A nanobody against an archaeal DUF2203 protein

The target is an archaeal protein of the DUF2203 family. Its binding site is a largely helical surface of leucines and aromatic residues, bordered by a short strand. Nothing here was measured experimentally: structures and binding effects alike are computational predictions.

Target sequence: MEKTHLSLEEAEELITKIKPSIIKLMRINKVLLLLKSVRIEYDDPHMSMTYNLRKKKKLYKLSYDFYNLLDKLHTQGCLVRDLNRGEVDFHSMFDGREIMLCWQISEKNIRYWHEADGGRETKKPVSMLIKIRKRLI

Starting nanobody: EVQLQASGGGLVQPGGSLRLSCAASGIPILYADLSWYRQAPGKQREVVATIIYGIIEEYQDSVEGRFTISRDMAKNTVYLQMNSLKPEDTAVYFCNAKYKVRGRRDYWGQGTQVTVSS

Predicted starting complex, target first:
């Protein structure tokens, strides 16, 4: 399983390219939830079956597009965390260890990071990466 | 690499409830179709509940209305809420994640025993 690791600069350049994809994922996710929540029952069983088949086909097509887009982003080093808030992580490396750079779609640039084994609740300012690197030199 | 850790099994009386948990490490479960399987002694492993494409929930007929599959994206965990338990639900329960990205790997958690008896 190969991962693309990005520098902070590379991840910031990627943001402008992937932002439309993240917005599309958020929209598809909302459409999928709406389609799942709507139920129509007909007295005629044939009409109910036809409705349910059409709904299932649409759900599968949207889900297929959703997963293809997720896979494409992951290949570029972008890992989607939360589609309600538009939160993504980028695979990165610092001082020989794997970290995650944290971005939210409402933010202009990447401001936070966390350890690869941590959650976004453990995020820290990227300024700490600059300070840590400087002290090691 | 993904690792699945299932828990929450136990002994319960008929009509009781249990909640199984399966915590995933590594790639987020957003990227996976998630299932609970069960295997009773002397029987083949069977699917009980599935989240397909992140949204579509499918259930075995015998558990529909009683069991609910759900997930918590913040904890990267999938759950099986089991209500109105019957002796026929006695089995070892397994979580499964079929990742839909790069490598398309199929991961299994360790089994957790559920026993429903008077």

The binder's CDR1 residues P28, L30 and Y31 cover target F66, L70 and the strand from L79 to R81. CDR2 lies against helical target residues, including L32, K36, L59 and Y67, while CDR3 reaches target Y67 and D71. This nanobody is the first working design.

Variant 1. The substitutions are Y53L and V101T. Binder Y53 rests on target Y60, S63 and Y67, while binder V101 grazes target D71 and H74. With both changes, the binder is predicted to bind more tightly, and this becomes the working design. L53 trades target Y60 for F66, and T101 hydrogen-bonds to target D71 and H74. Either change could explain the gain.

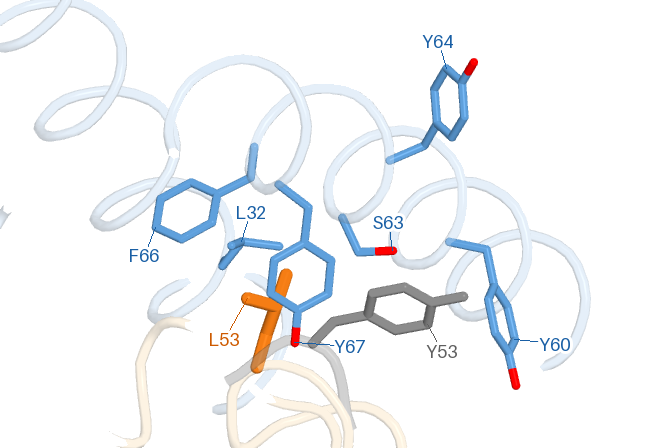
Y53L, with the old side chain gray, the new one orange, and target residues including Y60, S63, F66 and Y67 blue. Each close-up shows one of several predicted models, with close polar atoms joined by dashes; the text goes by what most predictions agree on, which may be fewer bonds.

Variant 2. P28L changes a proline lying on target L79 and R81, and L53R a leucine touching target S63, F66 and Y67. For this variant, the predicted strength of binding shrinks, and both are dropped. L28 keeps the proline's partners, but R53 retains only Y67. The binder shifts, and its A32 and D33 lose hydrogen bonds to target Y67. Arginine's charge may suit this aromatic patch poorly.

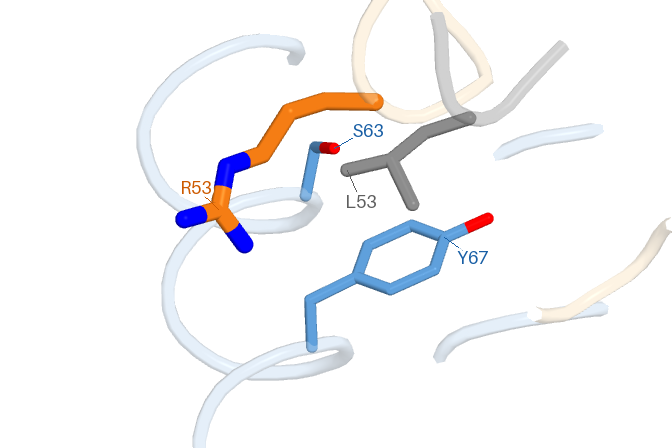
L53R near target S63 and Y67, with the old binder laid onto the new pose.

Variant 3. E57D alters a residue now lacking a steady partner, and T101I replaces the threonine bonded to target D71 and H74. The variant's computed affinity probably stays level with the working design, which is retained. D57 remains unengaged, while I101 packs against both of threonine's partners. Nonpolar contact may compensate for the lost hydrogen bonds.

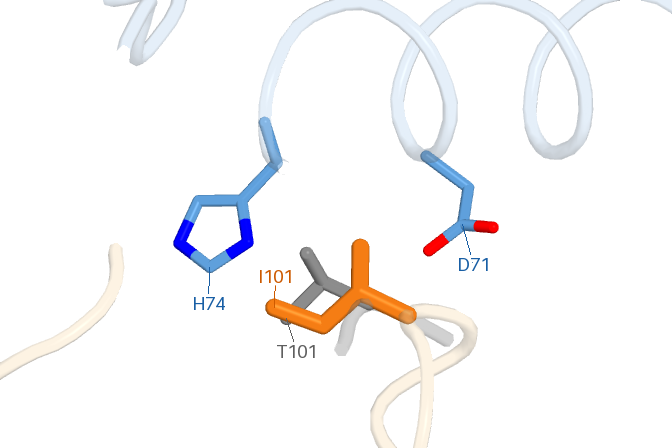
T101I beside target D71 and H74.

Variant 4. I55F enlarges a side chain touching target L32, K36 and L59. Applied to the working design, it is predicted to favor binding and is kept. F55 contacts target L32, L33, K36 and F66. The ring probably fills this hydrophobic patch better, outweighing a few contacts lost elsewhere.

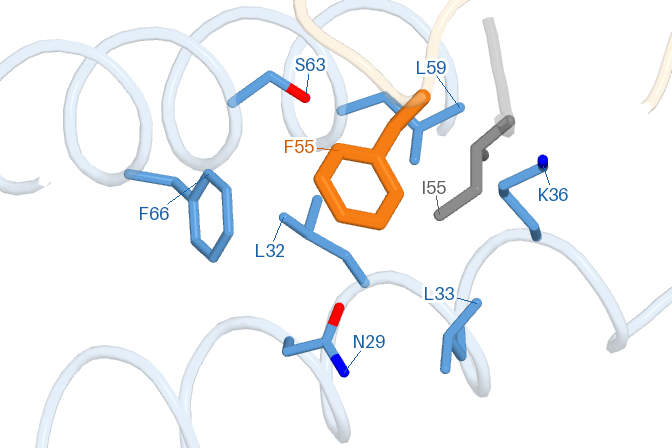
I55F among target L32, L33, K36, L59 and F66.

Variant 5. I56S puts a small polar residue where isoleucine meets target L59 and Y60. Set against the working design, this variant is a much weaker binder in the prediction, so I56 stays. Serine makes no lasting contact, suggesting that isoleucine's hydrophobic bulk is an important anchor.

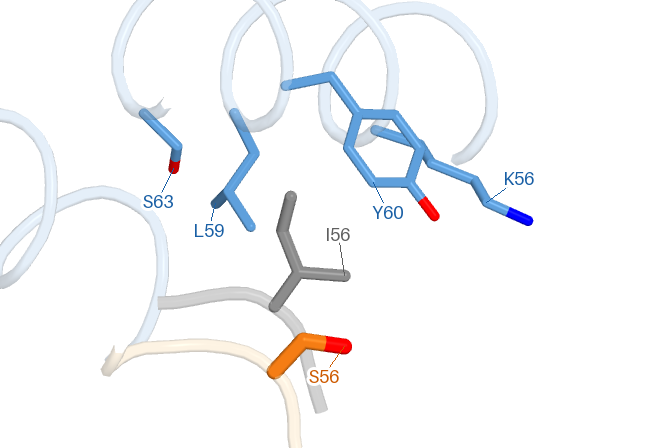
I56S near target K56, L59, Y60 and S63.

Variant 6. L53R now comes alone, replacing a leucine that currently touches target Y60, S63 and Y67. With L53R, the modelled binder appears to bind less tightly, and leucine is retained. Arginine again holds only Y67, and binder F55 loses target L33. A long, charged side chain seems unable to reproduce leucine's fit.

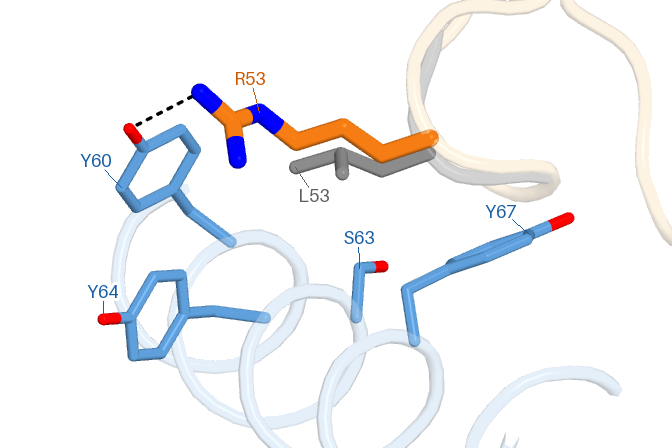
L53R beside target Y60, S63, Y64 and Y67.

Variant 7. P28K, Y31S, G54L and R102Y come together. Binder P28 touches target L79 and R81, G54 skims target Y67, and R102 meets target M1. Binder Y31 lies against target L70, H74 and L79 and hydrogen-bonds to the V80 backbone. For this variant, predicted binding strength shrinks sharply, and nothing is kept. No reliable bound arrangement emerges. Losing the tyrosine is a plausible cause, but its effect is not isolated.

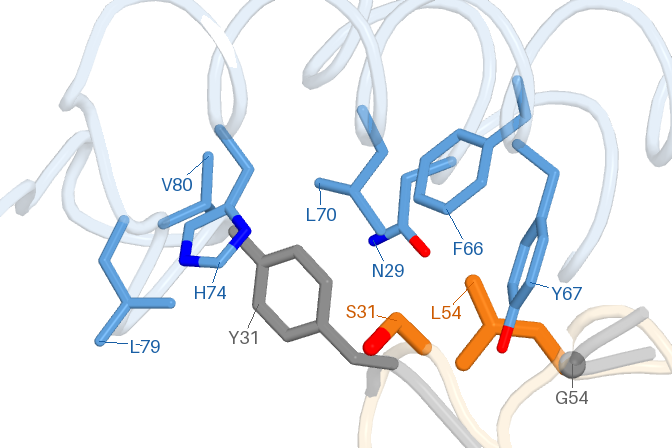
Y31S and G54L laid onto the earlier pose, near target F66, Y67, L70, H74, L79 and V80.

Variant 8. Y31L, D33L, G54P and R102G revisit three of those positions and add binder D33, which has no steady partner. The variant's predicted affinity probably sinks below that of the working design, which stands. P54 packs against target F66 and Y67, while binder L33 and G102 are unengaged. L31 touches target Y67, L70, D71 and H74 but lacks the V80 bond, and binder P28 leaves target L79 and R81. CDR1's weakened hold on the strand may be the cost.

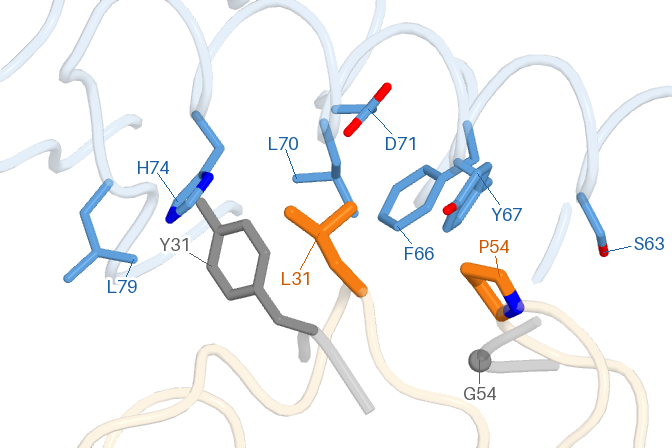
Y31L and G54P with target S63, F66, Y67, L70, D71, H74 and L79.

Variant 9. D33V changes the same unengaged aspartate, and E58W replaces a glutamate hydrogen-bonded to target Y60. Applied to the working design, the pair is predicted to disfavor binding strongly and is discarded. The binder cannot be placed with confidence, so no new contacts explain this. Tryptophan might crowd Y60, or valine might disturb CDR1.

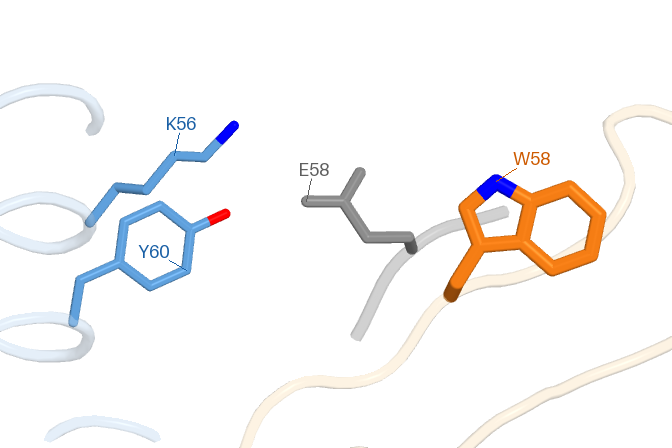
E58W near target K56 and Y60.

Variant 10. L53V shortens the leucine resting on target Y60, S63 and Y67. Set against the working design, the variant is computed to be a far weaker binder, so L53 stays. Valine keeps S63 and Y67 but misses Y60. That difference hardly explains so large a drop, though valine's shorter reach and branching near the backbone may matter.

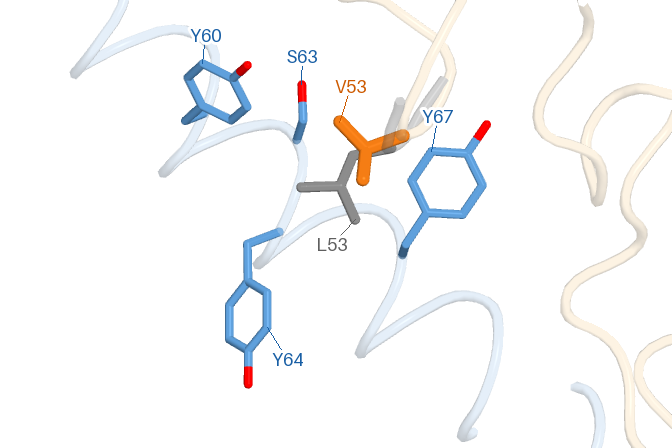
L53V beside target Y60, S63, Y64 and Y67.

Variant 11. Y31F removes the hydroxyl from the tyrosine bonded to target V80, and F55R replaces the ring touching target L32, L33, K36 and F66. With both, the binder is expected to bind much less tightly, and neither is kept. Its position on the target is uncertain. Phenylalanine cannot make tyrosine's hydrogen bond, and arginine would bring positive charge near target K36; either could be responsible.

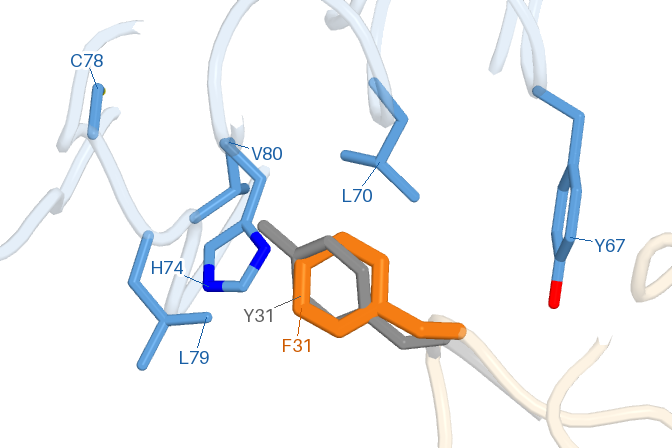
Y31F laid onto the earlier pose, near target L70, H74, L79 and V80.

Variant 12. The substitutions are G26S, Y31H, I56K and E58D. Binder G26 brushes target R81, Y31 bonds to target V80, I56 covers target L59 and Y60, and E58 bonds to that same Y60. For this variant, computed binding strength shrinks greatly, and all four are dropped. No dependable complex is predicted. Disturbing the anchors at binder positions 31 and 56 together is one possible reason.

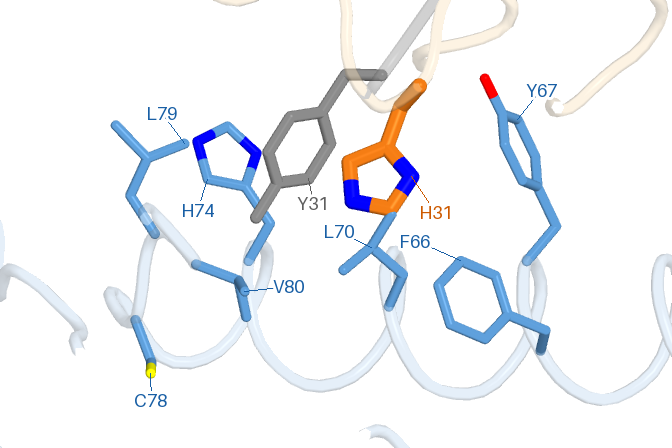
Y31H laid onto the earlier pose, near target L70, H74, L79 and V80.

Variant 13. D33E lengthens an acidic side chain with no steady target contact. The variant's predicted affinity probably stays level with the working design, so D33 remains. Glutamate also finds no partner, which likely explains the tolerance. Binder F55 loses target L33 but gains a backbone hydrogen bond to target K36.

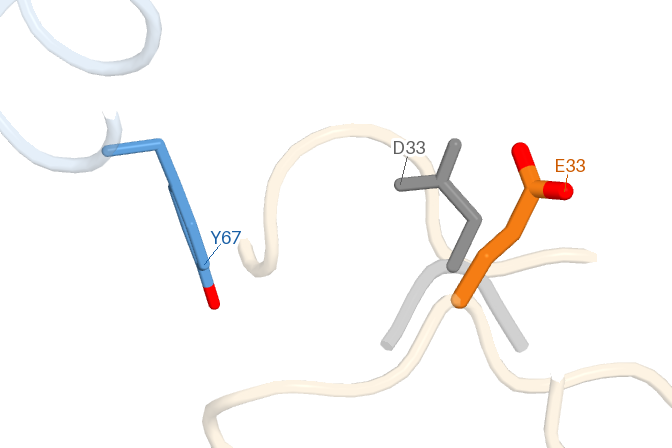
D33E near target Y67.

Variant 14. G26W replaces the glycine at the edge of target R81, and K100S shortens a lysine lying on target Y67. Applied to the working design, the pair disfavors binding in the prediction and is set aside. W26 hydrogen-bonds to target R81 and A116 and packs against A116 and D117. However, S100 loses Y67, and binder Y31 loses target H74. The new peripheral contacts apparently do not repay these losses.

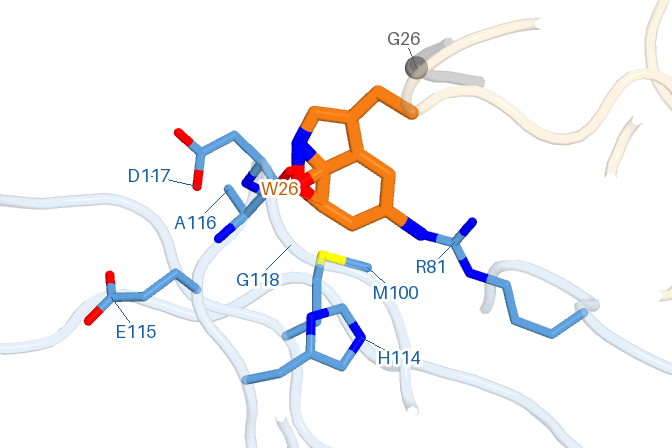
G26W near target R81, A116 and D117.

Variant 15. P28L, G54N, E58N and R102D come together. Binder P28 rests on target L79 and R81, G54 skims target Y67, E58 bonds to target Y60, and R102 touches target M1. Set against the working design, this variant is a stronger predicted binder, and all four are kept. L28 retains proline's partners, N54 meets target F66, N58 only grazes Y60, and D102 is unengaged. Binder F55 adds target N29 and a backbone hydrogen bond to K36, while I56 adds target S63. Closer seating of CDR2 may explain the gain, though no single substitution can be credited.

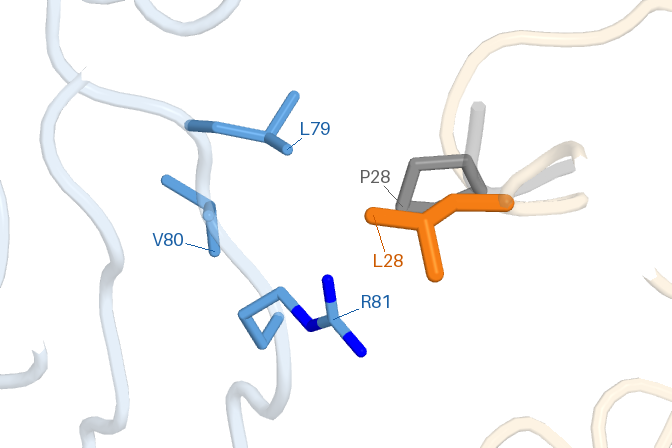
P28L beside target L79, V80 and R81.

The best design overall carries P28L, Y53L, G54N, I55F, E58N, V101T and R102D. It is predicted to bind far better than the start, with moderate confidence in the modelled interface.

Final sequence: EVQLQASGGGLVQPGGSLRLSCAASGILILYADLSWYRQAPGKQREVVATIILNFIENYQDSVEGRFTISRDMAKNTVYLQMNSLKPEDTAVYFCNAKYKTDGRRDYWGQGTQVTVSS

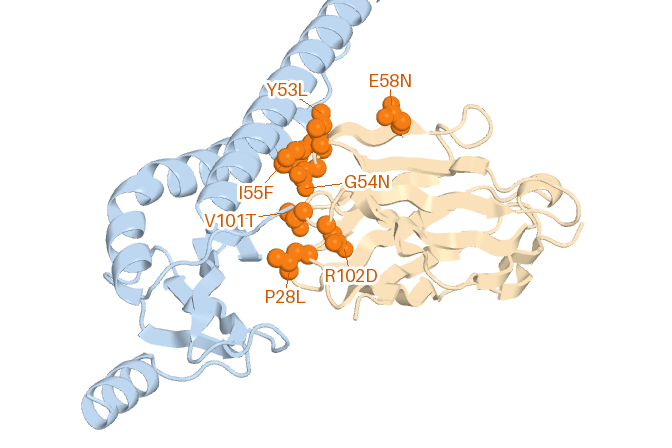
The final complex, with the target pale blue, the binder pale orange, and side chains that differ from the start as orange spheres.

The predictions favor a hydrophobic CDR2 against the target's helices: leucine at binder position 53 against target S63 and Y67, phenylalanine at 55 against target L32, K36 and F66, and isoleucine at 56 against target L59 and Y60. Single substitutions support all three choices. In CDR1, they favor nonpolar residues at 28 and 30 and a tyrosine at 31 bonded to the target's V80 backbone, although L30 is never varied and Y31 changes only alongside other residues. Binder K100 on target Y67 seems worth preserving, while position 101 appears to accept threonine or isoleucine. The predictions argue against arginine or valine at 53, serine at 56 and, less certainly, replacing Y31 or placing positive charge at 55 or 56.